# Shaping a nanobody against a phosphomevalonate dehydratase small subunit-like protein

The target is a phosphomevalonate dehydratase small subunit-like domain-containing protein from Clostridia, possibly a single domain of it: MPNRIIGKVVIDGDCQGELVVSQQAFSFFGGFDFETGKIVDPKSDVFGLCLKDKIFAYPRGKGSSSTAGVILEALRQGVAPKAVINIESEKILAVGSIVAQVAFGWKLPVISISKEDFDIISSGGYVKINNGCIEYSAG

The binder starts as this nanobody: EVQLVESGGGLVQAGGSLRLSCVASGITVESAILAWYRQPPGNERDWVATIFEDFIIYADSVKGRFTVSRDNAKNTLYLQMNSLEPEDTATYYCWDYDNKIWGQGTLVTVSS

This is the structural model for those sequences.
Amino acid sequence: MPNRIIGKVVIDGDCQGELVVSQQAFSFFGGFDFETGKIVDPKSDVFGLCLKDKIFAYPRGKGSSSTAGVILEALRQGVAPKAVINIESEKILAVGSIVAQVAFGWKLPVISISKEDFDIISSGGYVKINNGCIEYSAG
Amino acid sequence: EVQLVESGGGLVQAGGSLRLSCVASGITVESAILAWYRQPPGNERDWVATIFEDFIIYADSVKGRFTVSRDNAKNTLYLQMNSLEPEDTATYYCWDYDNKIWGQGTLVTVSS
Repeated sequence: MPNRIIGKVVIDGDCQGELVVSQQAFSFFGGFDFETGKIVDPKSDVFGLCLKDKIFAYPRGKGSSSTAGVILEALRQGVAPKAVINIESEKILAVGSIVAQVAFGWKLPVISISKEDFDIISSGGYVKINNGCIEYSAG
Repeated sequence: EVQLVESGGGLVQAGGSLRLSCVASGITVESAILAWYRQPPGNERDWVATIFEDFIIYADSVKGRFTVSRDNAKNTLYLQMNSLEPEDTATYYCWDYDNKIWGQGTLVTVSS
């Protein structure tokens, strides 16, 4: 039976996909290659994985204002994750998603969940996101 | 209670300049996700620009002509509009993303 997680919707949108879960703070600026869709921070616990067509979960950002620009370019290149799930969603990530939607009609849902719920999910799992509700199935 | 009040609109000749103000209460402009939109007569609202902290981005149609800035002491967002064209004629609104609050708008008319 899938676990039902009720998140705080930061940026609305419906999608589903396989999870990639990092246990570390992450920045799309410096940690993500918007030409390949791969995580390129060599210290990352998910180093080398491609986020294209995945839902990416990580606990919090690193506060880089360049994150919005990287997200926009990743969406333009078609290699951005389908959605992002955080414990502490940073506003600069949300700004990137907001601008993508209003300027170009591109979607990147962003959901914030509790630490307790974040501890349930793992890489290789599958989520469905509908109206802020996350249905999680272990892999 | 969040409120946004735009001002500074008016009639200007093509090639002219105007500065719009959006005075905020109930939020802190310095830390808010704010945007300018405009609604041409008989049309839908179009996005103009978004600002959050030191990140600012503009619609292609206004890039290089419009500049967004803030005065944190006055809790005010500005839109400096230069090289105005008749196509810039619209009611201009500021928008607070987190609270989903629009201002009442200020009309800009650019005569040819």

The site is largely helical and hydrophobic. Target residues K91, I92, A94, V95, I98, V99, V102 and A103 form one helical surface, joined by helical S65, A68, G69 and L72 and strand residues V10 and I11. Nothing here is measured: structures and effects on binding alike come from computation.

Numbering runs sequentially along each chain, without an antibody scheme. Each variant is built from and compared with the best design so far, called the parent.

## The CDR2 and CDR3 flanks

The first variant combines F55V in CDR2 with Y97F in CDR3 and is expected to be a stronger binder. The smaller V55 keeps target I92, gives up A68 and V95, and meets S65. Without its hydroxyl, binder residue 97 adds target V10 and I11 to its contact with I98, plausibly a better match for this nonpolar patch. Binder T50 loses target V99. Neither substitution can be credited alone, and both enter the parent.

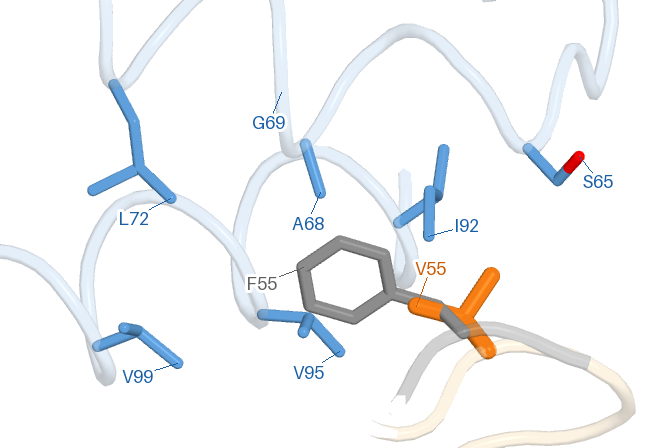
F55V near target S65, A68, I92 and V95, with the old side chain gray, the new one orange and target residues blue. Here and below, any dashes link polar atoms that lie close in one sampled model; some don't hold up in repeat predictions, and the text doesn't count them.

## CDR1 and the helix around target V95

S31D, in CDR1, is predicted to be harmless but no real help. Serine only grazes target K91, whereas aspartate brings a backbone hydrogen bond to it. That bond apparently adds little, and the parent stays.

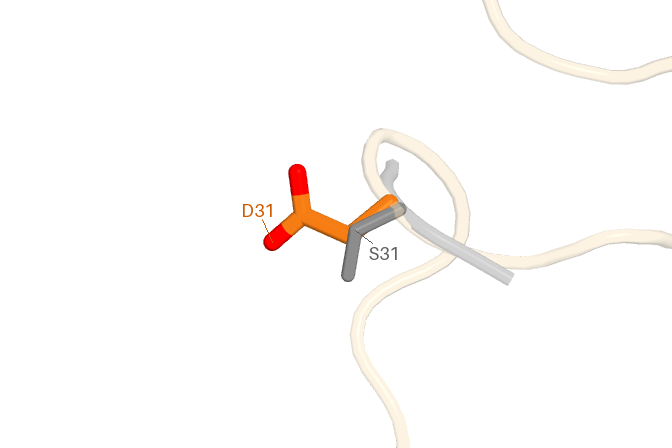
S31D, with no target residue near enough to be drawn.

Pairing I33P in CDR1 with F97I is predicted to be very harmful. In the parent, I33 rests against target K91 and V95, while F97 covers V10, I11 and I98. The variant has no reliable placement on the target. Proline may distort the backbone, and isoleucine may cover less than the ring does.

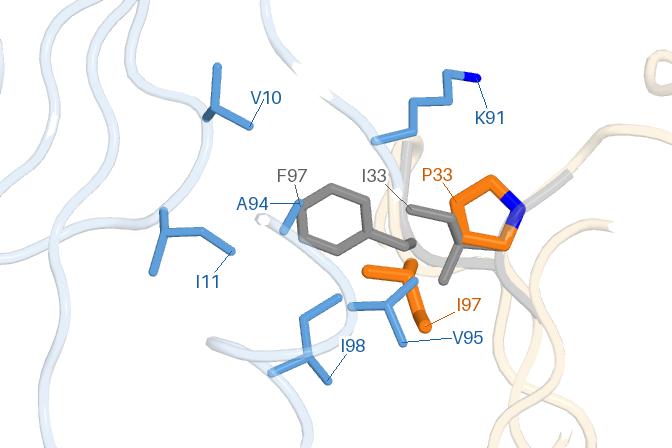
I33P and F97I laid onto the parent's pose, with target V10, I11, K91, V95 and I98.

With I33F and the CDR2 substitution F52S, the nanobody is expected to be a much weaker binder. Both original side chains lie against target K91 and V95, and F52 also reaches I92. No dependable complex emerges, so crowding at 33 and lost hydrophobic surface at 52 are only possible explanations.

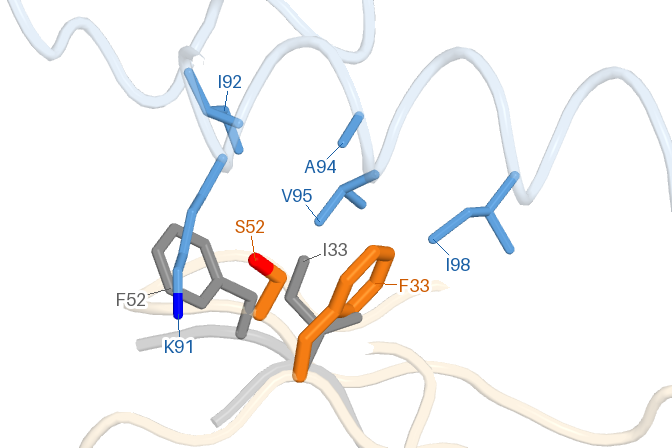
I33F and F52S beside target K91, I92 and V95.

F52Y together with F97I is predicted to do great harm. These modest chemical changes alter the rings facing target K91, I92 and V95 on one side and V10, I11 and I98 on the other, and the binding geometry becomes uncertain. Burying a hydroxyl could be costly, as could losing a flat ring.

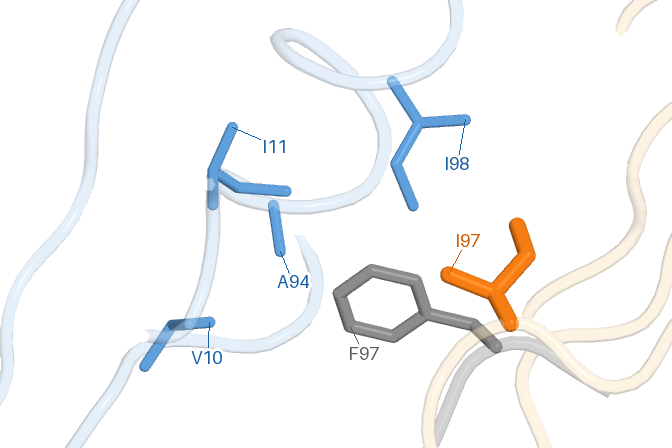
F97I laid onto the parent's pose, near target V10, I11, A94 and I98.

A variant carrying F52V and D54Y is expected to bind far more weakly. Valine offers less surface to target K91, I92 and V95, while a bulky tyrosine replaces a CDR2 aspartate that only brushes S65. Without a trustworthy pose, the cause remains open.

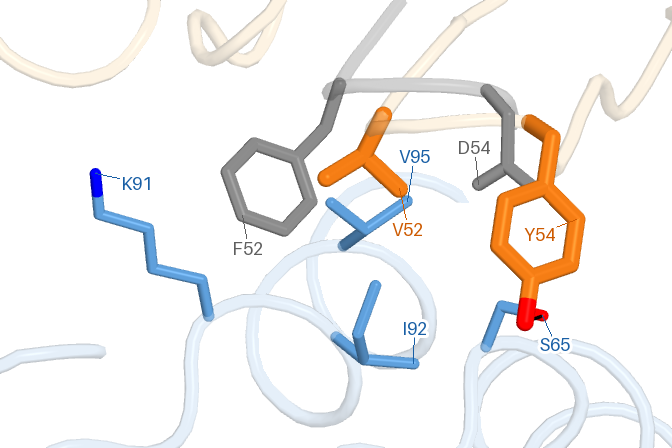
F52V and D54Y with target S65, K91, I92 and V95.

## The periphery of CDR1 and CDR3

S31D returns alongside K100Q in CDR3, and the pair is predicted to be helpful. D31 again makes its backbone hydrogen bond to target K91. Elsewhere, binder I33 gains target I98, and binder T50 regains V99. Since S31D alone changes little in the same parent, K100Q appears to matter, by itself or in combination. Neither lysine nor glutamine at 100 holds a lasting contact, so direct interactions do not explain why. Both substitutions are carried forward.

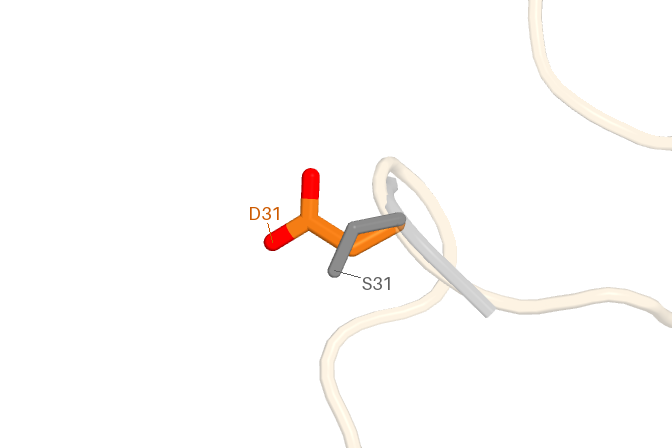
S31D, shown without target residues because none is close enough.

## CDR2 and its neighbours on the helical face

I33N with I57P is expected to give a much weaker binder. The parent's I33 touches target K91, V95 and I98, and I57 in CDR2 touches V99. The variant cannot be placed with confidence. A polar amide probably suits this surface poorly, and proline may disturb the CDR2 backbone.

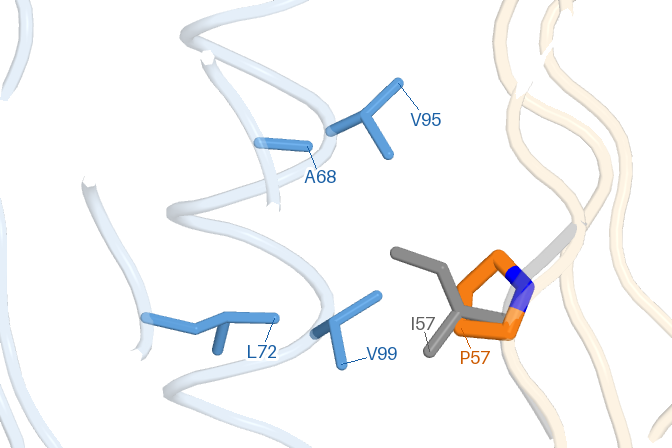
I57P laid onto the parent's pose, near target A68, L72, V95 and V99.

The adjacent substitutions D54N and V55N are predicted to be very harmful. Binder residue 54 loses its charge and its faint contact with target S65. N55 stays against target I92 and trades packing on S65 for a hydrogen bond to its backbone, while binder I33 loses I98. The new bond may not repay the cost of removing water from an amide, though these small shifts hardly explain so large an effect.

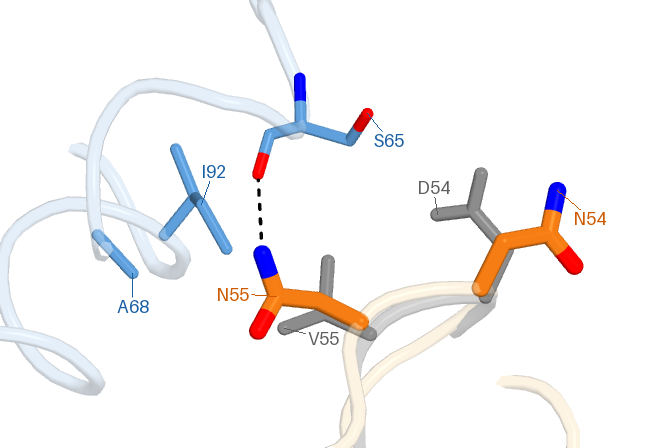
D54N and V55N beside target S65, A68 and I92.

Combining F52E and F97N is expected to weaken binding greatly. Polar side chains replace the rings that cover target I92 and V95 and the patch at V10, I11 and I98, and no convincing pose remains. Burying a charge and an amide against such surfaces is probably unfavorable.

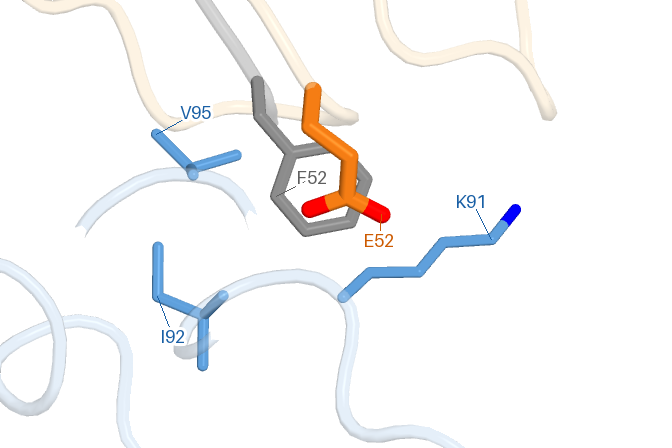
F52E with target K91, I92 and V95.

I33L alone is predicted to be harmful. Leucine keeps target V95 and I98 but loses K91. The hydrogen bond from binder D31 to K91 also disappears, as does the contact of binder T50 with V99. Because leucine and isoleucine are isomers, shape seems to matter here beyond hydrophobicity.

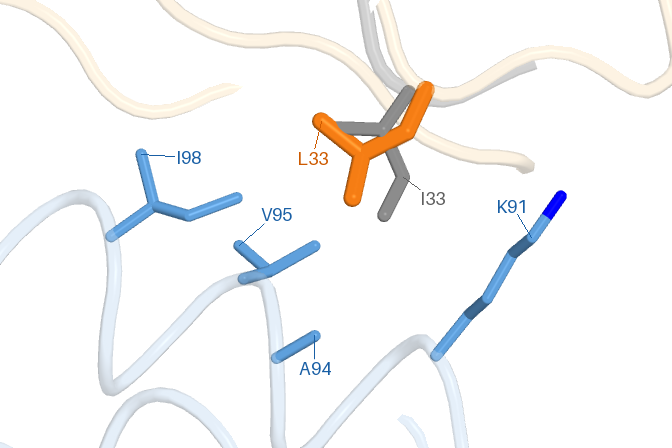
I33L among target K91, A94, V95 and I98.

I57Y is expected to make a stronger binder. Isoleucine reaches only target V99. Tyrosine keeps that contact, extends across A68, L72 and V95, and hydrogen bonds to the backbone of G69. Its ring seems to bridge the two helical parts of the site, with a hydroxyl available for the polar partner. This variant becomes the parent.

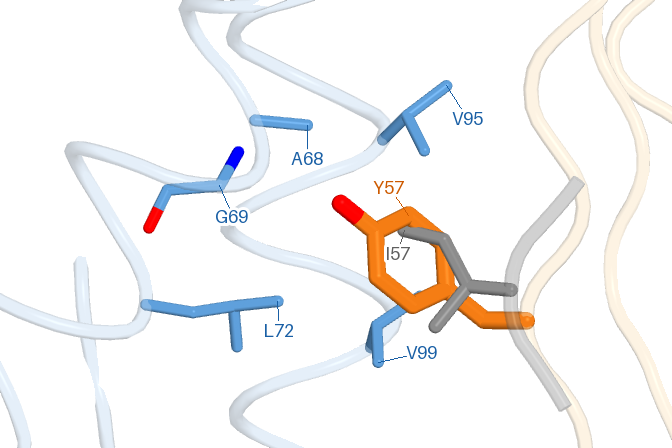
I57Y with target A68, G69, L72, V95 and V99.

F52I plus Y57L is predicted to be severely harmful. The variant has no well-defined pose, although both positions remain hydrophobic. Leucine's side chain cannot reproduce the hydrogen bond to target G69, and isoleucine may fit K91, I92 and V95 less well than a ring.

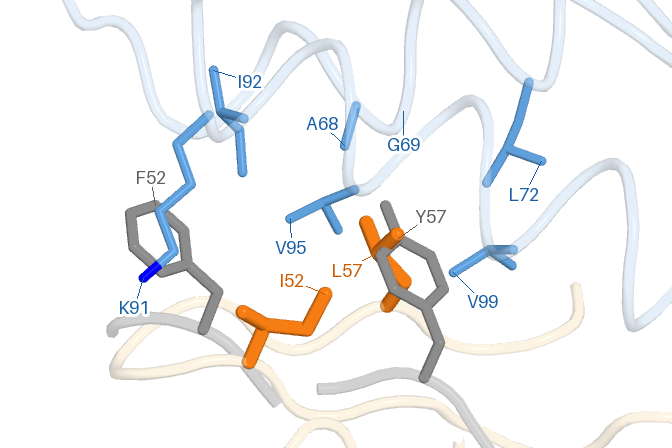
F52I and Y57L near target A68, G69, L72, K91, I92 and V95.

## Around target K91

For D31E with D98G, the expectation is a much weaker binder. E31 preserves the backbone hydrogen bond to target K91, but glycine removes the salt bridge that binder D98, in CDR3, forms with that lysine. The lost charge pair is the likelier cause, although this variant does not isolate it.

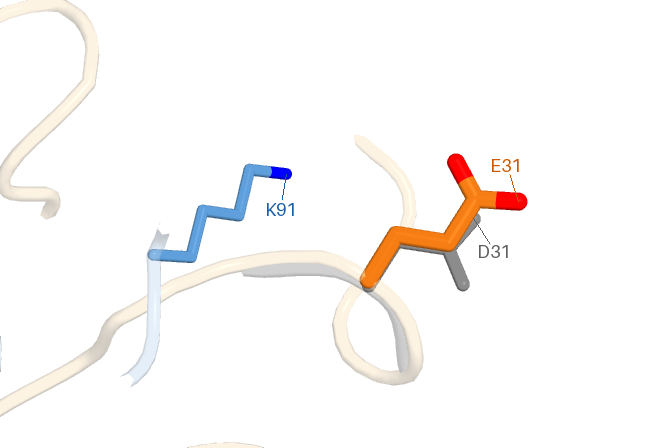
D31E beside target K91.

I33M is predicted to be very harmful. In the current parent, I33 contacts target K91 and V95. Methionine adds A94 and I98, yet binder D31 loses its hydrogen bond to K91. As with leucine, giving up the β-branched side chain may shift CDR1, and touching more of the target need not mean fitting it better.

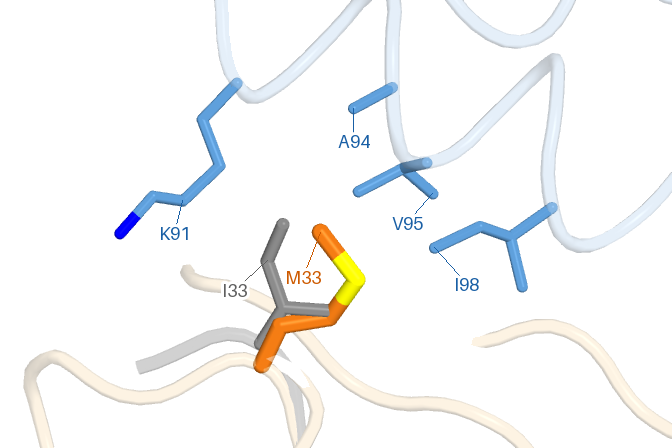
I33M among target K91, A94, V95 and I98.

On its own, D98Y is expected to yield a far weaker binder. The salt bridge to target K91 disappears, and tyrosine finds no stable contact in exchange. This supports the inference that the charge pair matters.

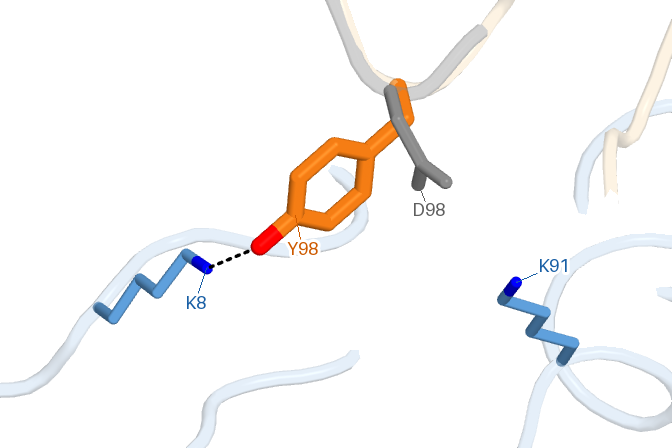
D98Y near target K8 and K91.

D98W is predicted to be harmful, though less so than tyrosine. Tryptophan also forfeits the salt bridge but lies against target V10, S89 and K91, which may partly compensate. The neighbouring binder residue F97 loses a contact with target A94 that it has in this parent.

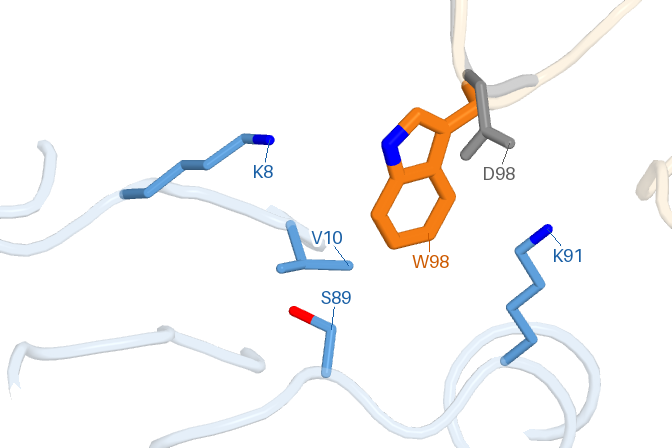
D98W with target K8, V10, S89 and K91.

## The ends of CDR2

T50N with Y57E is expected to produce a weaker binder. In the parent, T50 skims target V95, I98 and V99, and Y57 spans the helices. The variant adopts a different pose: N50 hydrogen bonds to the backbone of target V9 and V10, while E57 lies against D12, bonds to its backbone and forms a salt bridge with target K107. These polar contacts apparently do not make up for the original arrangement.

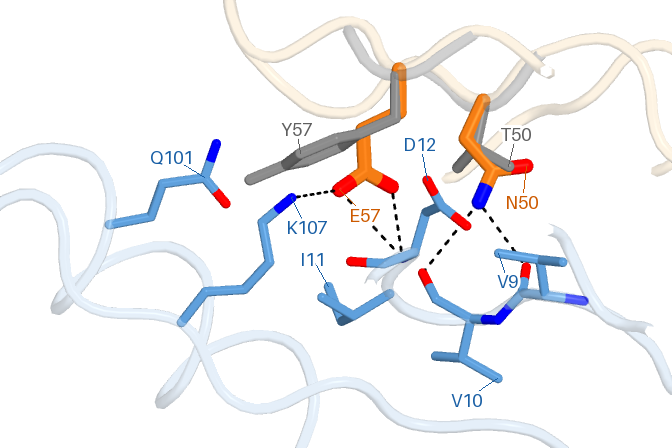
T50N and Y57E, with the parent laid onto the new pose, near target V9, V10, D12 and K107.

## The whole interface

The best design carries S31D, F55V, I57Y, Y97F and K100Q. It is expected to be a much stronger binder than the starting nanobody, and its interface is predicted with confidence.

Its sequence is: EVQLVESGGGLVQAGGSLRLSCVASGITVEDAILAWYRQPPGNERDWVATIFEDVIYYADSVKGRFTVSRDNAKNTLYLQMNSLEPEDTATYYCWDFDNQIWGQGTLVTVSS

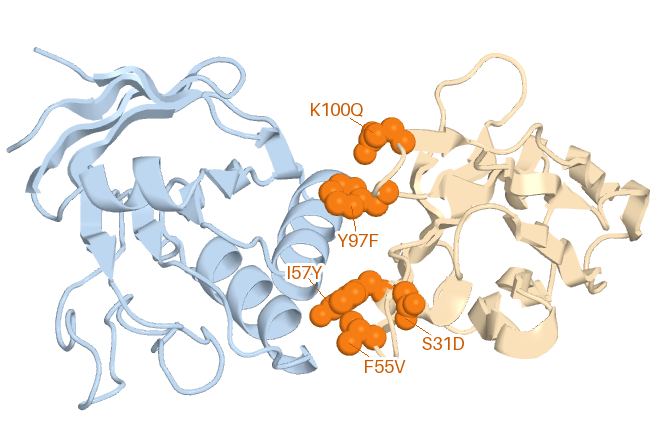
The final complex, with the target pale blue, the binder pale orange and side chains that differ from the start as orange spheres.

The predictions favor a closely fitted hydrophobic surface supported by a few polar anchors. Single substitutions give the clearest guidance. Binder position 57 favors tyrosine, which spans target A68, L72, V95 and V99 and bonds to G69. Position 33 favors isoleucine over leucine or methionine, and position 98 favors aspartate, paired with target K91.

Evidence for the rest is less direct. Binder F52 covers target K91, I92 and V95, and binder F97 covers V10, I11, A94 and I98. Every variant replacing either phenylalanine is predicted to bind far more weakly, though each also carries a second substitution. The best design also places V55 against target I92, gives D31 a backbone bond to target K91 and has neutral glutamine at 100. Framework W47 covers target V99, V102 and A103 but is never varied.

The predictions argue against putting prolines or small polar residues on the hydrophobic face, against giving up the salt bridge to target K91, and against pursuing extra contacts at the expense of the existing fit.